User: The target is a poly-beta-hydroxybutyrate-responsive repressor from Actinomycetes, possibly just one domain of it: MCGNEVRGMLRPFLLLLIHQRPDHGYELIERLADMGVADVEPGHAYRVLRSMERERLLTSSWVPSDSGPARRRYELTPEGLAELRARMSGLARFGTVLDSFLVLWKEHSELSRR

The starting binder is a 64-residue minibinder: SEYEIAEKLALEAHGEVVENGSASIFVEGVKELSDDPEEMTMFLEILQKLVRKFLSLYDGENNQ

The two are predicted to dock like this:
């Protein structure tokens, strides 16, 4: 349903989730699904995370684990936080436009009511 | 027409959120689904809910 359509929005979503709590890649994918971004291909999510790390928006470190090999945990850099804030400001403006468009679209597409 | 209105709003939204990528998804979705009102409505509602969830989460962060 939403995999390919929301693929371009993974960057701000991942930045936000990491800001709330630094976390491992697999946990971030589960948290995306909890927010309604289901069916994200893990390979794609990992590529986005690595891309943001190359851009210095994230850093990562290995965290020891009692139940298996060490896992990579991601954190925002100051640049990543600035990027998150800019993207969320843009998302808020987009949300206002989307809300207005959806009202108009529903009224025009329901010709039987009018 | 509704499709002309949708296209104009999509272009304005593109200018507003180009740095987020969401405008591209919105514009492409409107172009591809403009002839299928039920699919268009479903797409827009899913996108709206997703946007609202993330904005709400972010606002919770700012209040701390």
């Amino acid at each position: 349903m939403c995999g390919n359509e929301v693929r371009g929005m993974l960057r701000p979503f991942l930045l936000l989730l990491i800001h709330q709590r630094p976390d491992h890649g697999y946990e971030l994918i589960e948290r995306l699904a909890d927010m309604g971004v289901a069916d994200v291909e893990p390979g794609h999510a990992y590529r986005v995370l690595r891309s943001m790390e190359r851009e210095r928006l994230l850093t990562s470190s290995w965290v020891p684990s009692d139940s298996g090999p060490a896992r990579r945990r991601y954190e925002l850099t100051p640049e990543g936080l600035a990027e998150l804030r800019a993207r969320m400001s843009g998302l808020a403006r987009f949300g206002t436009v989307l809300d207005s468009f959806l009202v108009l679209w529903k009224e025009h597409s329901e010709l039987s009511r009018r | 027409s509704e499709y002309e209105i949708a296209e104009k709003l999509a272009l304005e939204a593109h200018g507003e959120v180009v740095e987020n990528g969401s405008a591209s998804i919105f514009v492409e979705g409107v172009k591809e689904l403009s002839d299928d009102p039920e699919e268009m409505t479903m797409f827009l509602e899913i996108l709206q809910k997703l946007v609202r969830k993330f904005l709400s989460l972010y606002d919770g962060e700012n209040n701390q």

Where does it sit?

Expert: Its three helices lie against a helical, largely hydrophobic site that includes target M9, F13, L16, M88, L91, F94, L98, F101, L102 and W105, along with the charged R87, D99 and K106. The effect of each mutation is inferred by computation, and neither structures nor outcomes are measured. Each step is compared with the incumbent, the best design so far.

User: If G15A is made, would you call the result a stronger or weaker binder?

Expert: Neither; predicted binding is comparable. Glycine and alanine both lack a steady target contact at this spot in binder helix 1. The starting design stays.

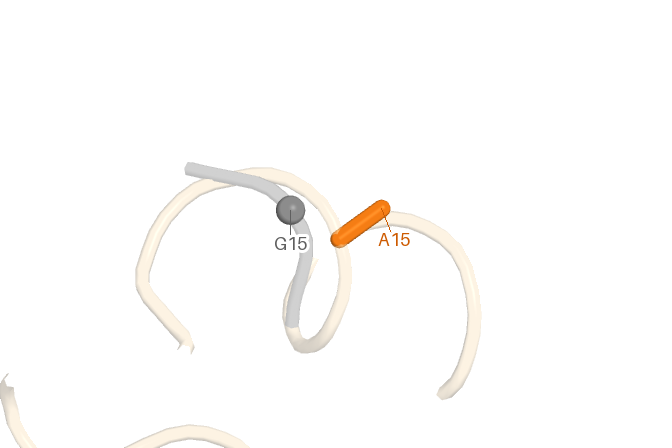
G15A, with no target residue near enough to draw; close-ups show old side chains in gray, new ones in orange and target residues in blue. Here and below, any dashes link polar atoms that lie close in one sampled model; the description keeps to bonds found in a majority of the models.

User: Is the binder improved by V17L?

Expert: It appears not; predicted binding hardly changes. In helix 1, valine rests against target G90 and F94, whereas the longer leucine meets V97. Other contacts come and go, suggesting an even trade, and V17 stays.

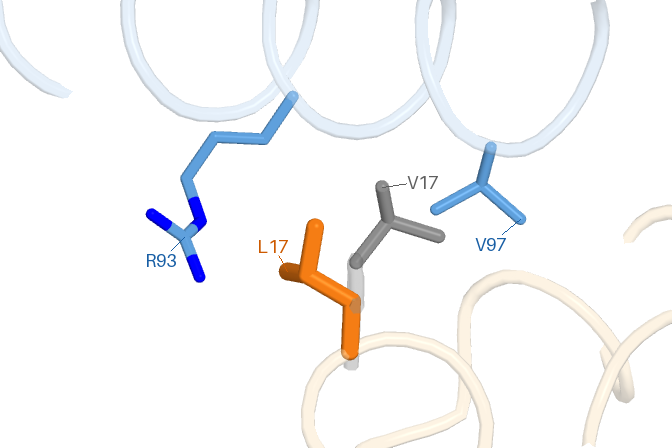
V17L near target R93 and V97, with the old binder overlaid on the new pose.

User: Is the effect of L55Q on affinity enhancing, neutral or detrimental?

Expert: Detrimental, by prediction. Leucine in helix 3 sits against target L91 and A92, while glutamine only grazes them and M88. A polar amide probably suits this greasy patch poorly, so L55 is kept.

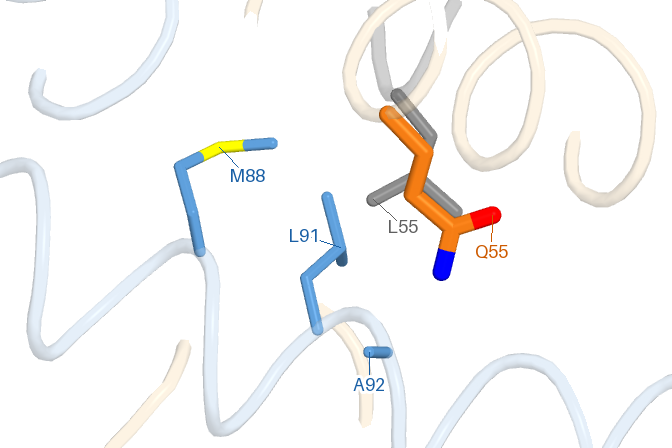
L55Q beside target M88, L91 and A92.

User: I'm thinking about F26M/M40S. Worth it?

Expert: Probably not; binding is predicted to fall sharply. Binder F26 in helix 2 lies against target F94, L98 and F101, and binder M40 in helix 3 against W105. The variant cannot be placed reliably on the target. Losing an aromatic ring and a long nonpolar side chain plausibly undermines the packing, but neither mutation can be blamed alone. Both are dropped.

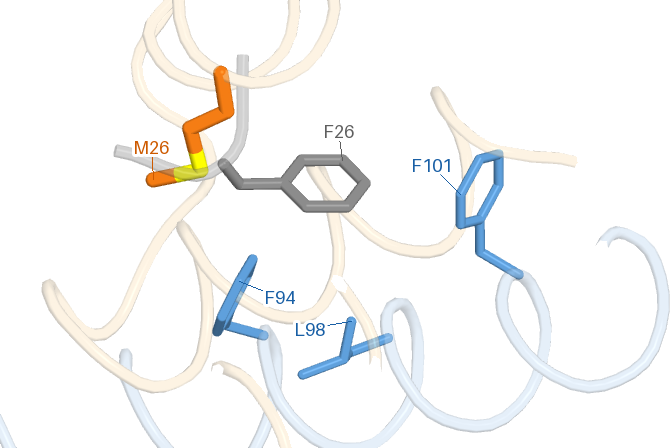
F26M near target F94, L98 and F101, with the variant overlaid on the earlier design's pose.

User: Would H14F/V51I give a stronger or weaker binder?

Expert: Stronger, in the prediction. Binder H14 in helix 1 has no steady contact, but phenylalanine there nestles against target M9, F13 and L91. In helix 3, isoleucine keeps valine's contacts with target L91 and F94 and adds G95. The pose shifts too, bringing binder V18 against target P12. Extra nonpolar burial is a likely cause, though this step cannot divide the credit. The double mutant becomes the incumbent.

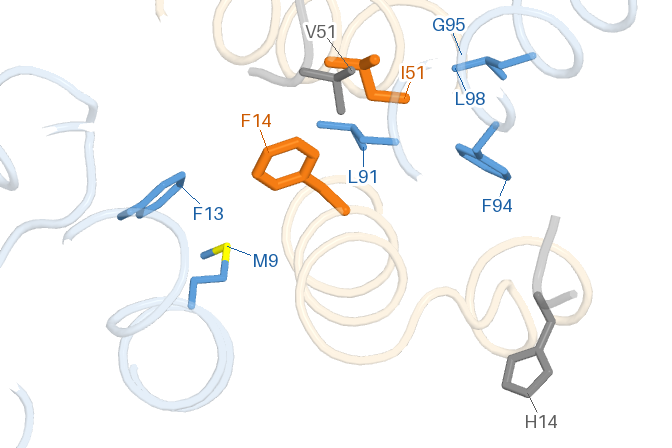
H14F/V51I among target M9, F13, L91, F94, G95 and L98.

User: Does going back with I51V improve it?

Expert: It appears not; the predicted result is about the same. Valine gives up target G95 but holds L91 and F94. With F14 present the extra methyl group seems dispensable, which points to H14F as the main source of the earlier gain. The incumbent keeps I51.

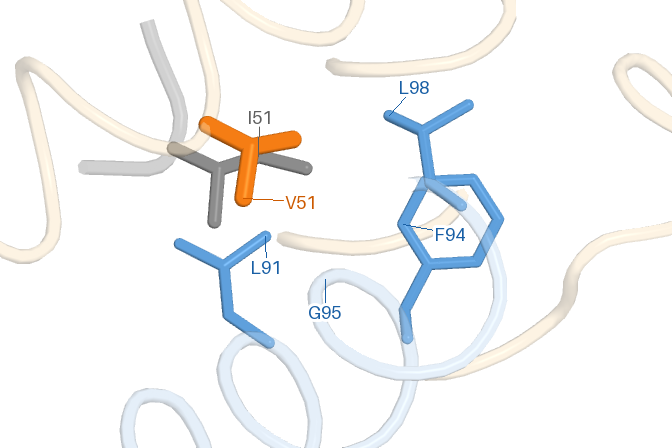
I51V beside target L91, F94, G95 and L98.

User: How would you classify E19V?

Expert: Neutral for predicted affinity. This helix 1 glutamate touches target G8 and forms both a salt bridge and a backbone hydrogen bond with R87. Valine touches target M9 instead and keeps only the hydrogen bond. The charge pair therefore looks optional, though E19 stays.

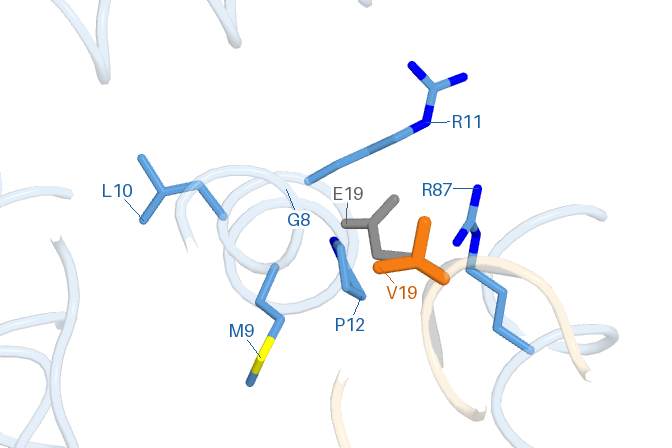
E19V near target G8, M9, P12 and R87.

User: What about G15A on this incumbent? Worth it?

Expert: Not for binding; no change is expected. Glycine now brushes target M9, and alanine settles against it. One methyl group apparently buries too little to matter, and G15 remains.

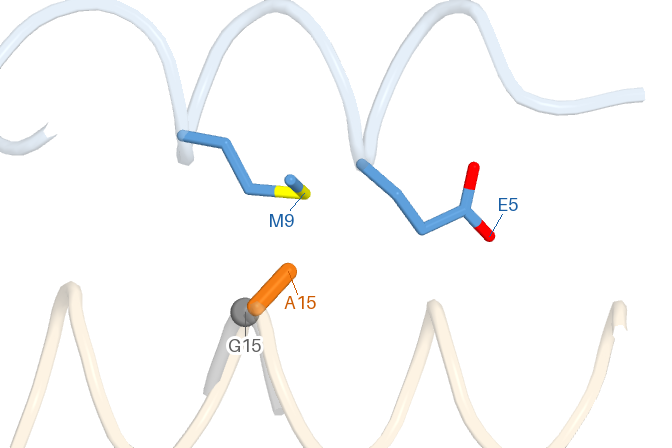
G15A near target E5 and M9.

User: With F14M, is the binder stronger or weaker?

Expert: Neither, as modelled. Methionine loses phenylalanine's contact with target M9 but still reaches F13 and L91. This suggests that the position needs nonpolar bulk more than an aromatic ring. F14 is retained.

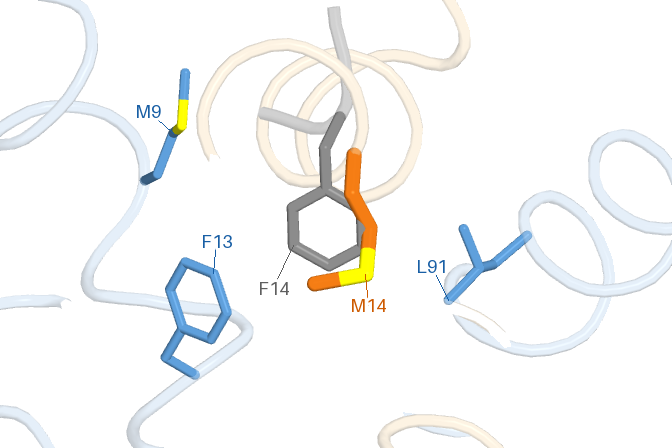
F14M against target M9, F13 and L91.

User: Is the binder improved by F54L?

Expert: It appears not; computed binding stays level. In helix 3, phenylalanine contacts target P12, F13, L16, M35, M88 and L91. The smaller leucine lets go of P12 and M35, yet seems to fill enough of this hydrophobic pocket. The incumbent is unchanged.

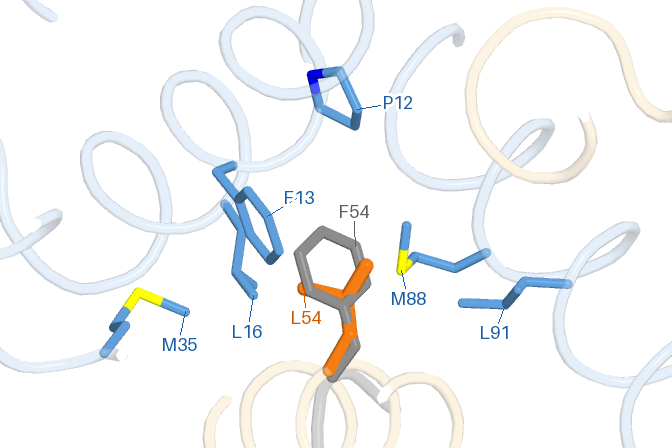
F54L among target P12, F13, L16, M35, M88 and L91.

User: Is M40W/N63L enhancing, neutral or detrimental?

Expert: It is predicted to be detrimental. Tryptophan lies against target W105 just as methionine does, and position 63, in the binder's tail, has no steady contact either way. Elsewhere, binder F26 loses target L98, and binder V18 and E19 lose a hydrogen bond and a salt bridge, respectively, to R87. The bulky ring might disturb the fit, but the local contacts don't explain the loss and the mutations aren't separated. Neither is kept.

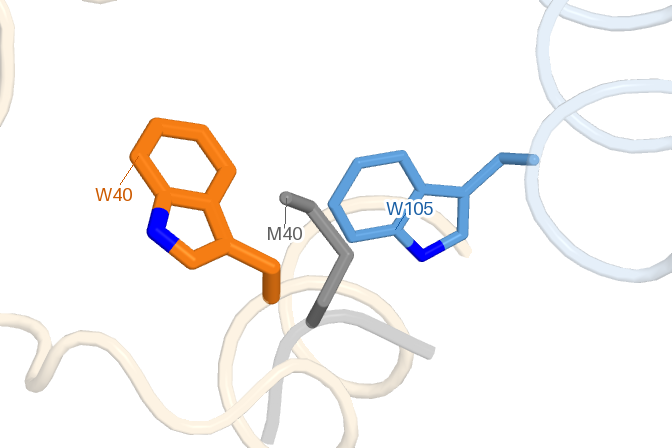
M40W beside target W105.

User: Is N62P worth making?

Expert: Not for binding, which is expected to hold steady. Asparagine in the binder's tail only skims target Q20, and proline makes no lasting contact. There seems little to lose here, and N62 stays.

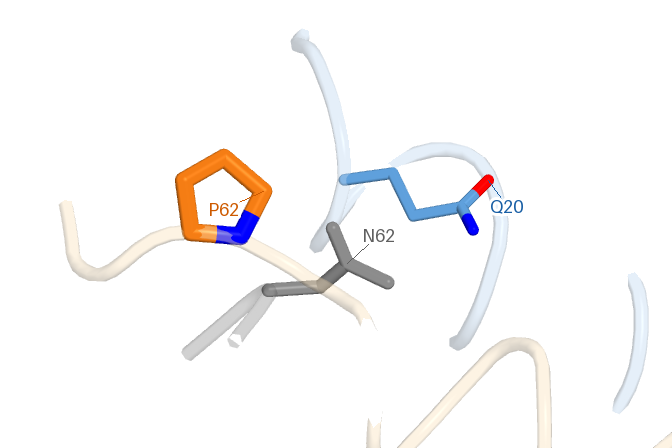
N62P near target Q20.

User: Would you call F26H/L47K stronger or weaker?

Expert: Far weaker, by prediction. Binder F26 and L47, from helices 2 and 3, both press against target F94 and L98, and the variant has no dependable pose. A polar ring and a charged amine would probably be costly to bury there, though their separate effects are unknown. The incumbent stands.

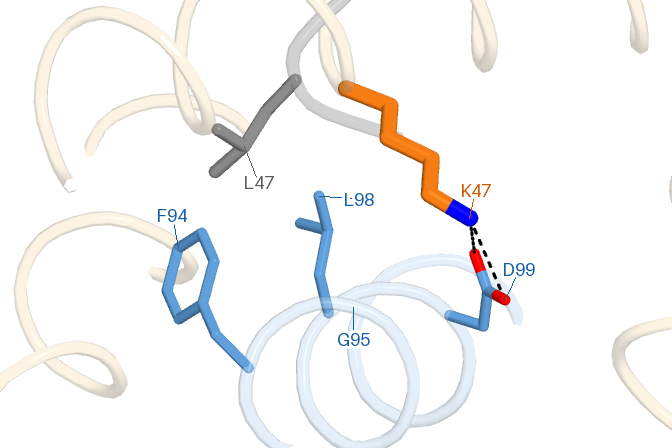
L47K near target F94, G95, L98 and D99.

User: Does L57Q improve the binder?

Expert: It appears not; the prediction barely moves. Leucine near the end of helix 3 leans on target L16 and M35, while glutamine only brushes those and Q20. Unlike position 55, this one tolerates an amide, perhaps because it lies at the rim. L57 remains.

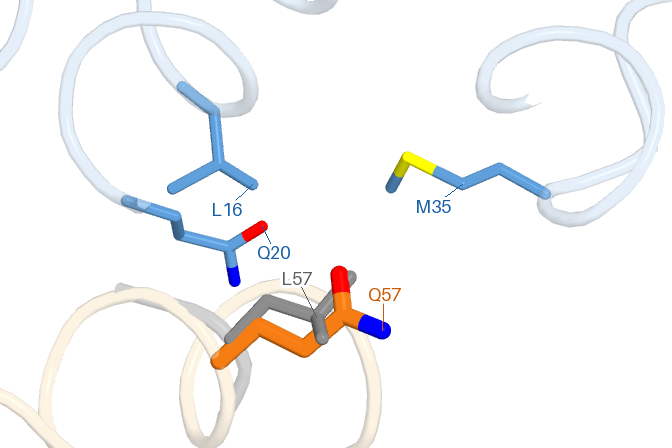
L57Q beside target L16, Q20 and M35.

User: How does M40L affect affinity?

Expert: The computed effect is neutral. Leucine takes over methionine's contact with target W105, so either medium-sized nonpolar side chain seems able to cover that ring. M40 stays.

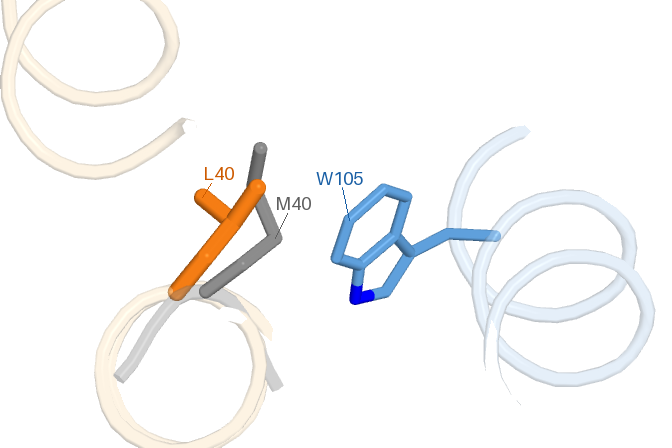
M40L against target W105.

User: I'm considering F54M. Worth it?

Expert: Probably, yes; a gain in binding is predicted. Methionine loses target M35 but keeps P12, F13, L16, M88 and L91. Its flexible chain may fit the pocket more comfortably than a rigid ring while still reaching P12, which leucine misses. That is an inference, since no new contact accounts for the gain. F54M joins the incumbent.

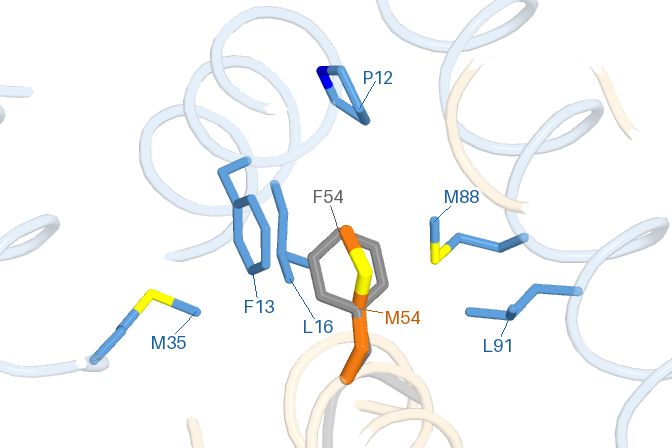
F54M among target P12, F13, L16, M35, M88 and L91.

User: And does V30I make it stronger or weaker?

Expert: Neither; predicted binding is much as before. Both valine and isoleucine rest on target F101 from helix 2, and the larger one finds no new partner. V30 is kept.

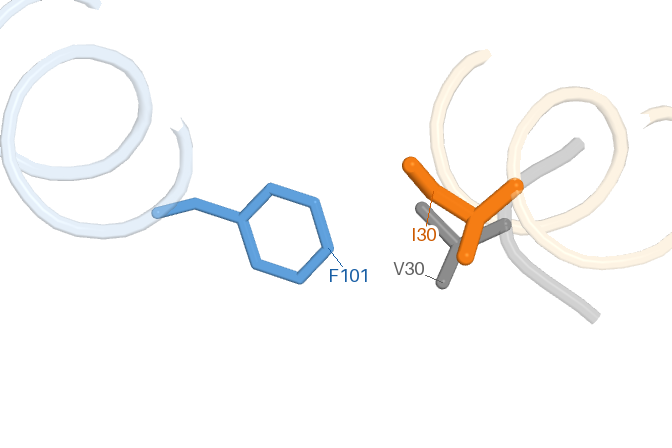
V30I against target F101.

User: Which design is best overall?

Expert: The one carrying H14F/V51I/F54M, which is predicted to bind far better than the start, with a confidently modelled interface: SEYEIAEKLALEAFGEVVENGSASIFVEGVKELSDDPEEMTMFLEILQKLIRKMLSLYDGENNQ

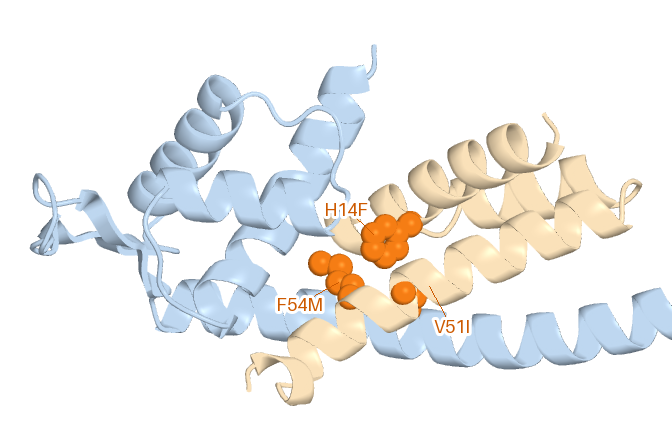
The final complex, with the target in pale blue, the binder in pale orange and the side chains that differ from the start as orange spheres.

User: So what does this target want from a binder?

Expert: The predictions favor well-fitted nonpolar side chains along its hydrophobic face. Binder position 14 does well with phenylalanine or methionine against target F13 and L91. At binder 54, methionine is preferred over phenylalanine or leucine in the pocket around target P12, F13, L16, M88 and L91. Binder 55 favors leucine over glutamine beside target L91 and A92, and binder 51 accepts valine or isoleucine.

Binder F26 and L47 cover target F94 and L98 and look best left alone, although the evidence comes only from paired mutations. Methionine or leucine serves at binder 40, against target W105. The final model also has binder L44 and Y58 in hydrophobic contacts, Q48 and R52 paired with target D99, and E45 with target K106, but none of these is varied.

The predictions argue against polar or charged residues in the central hydrophobic patches, and against the pairs F26M/M40S and M40W/N63L. The substitutions tried at binder 15, 17, 19, 30, 57 and 62 make little difference to expected binding.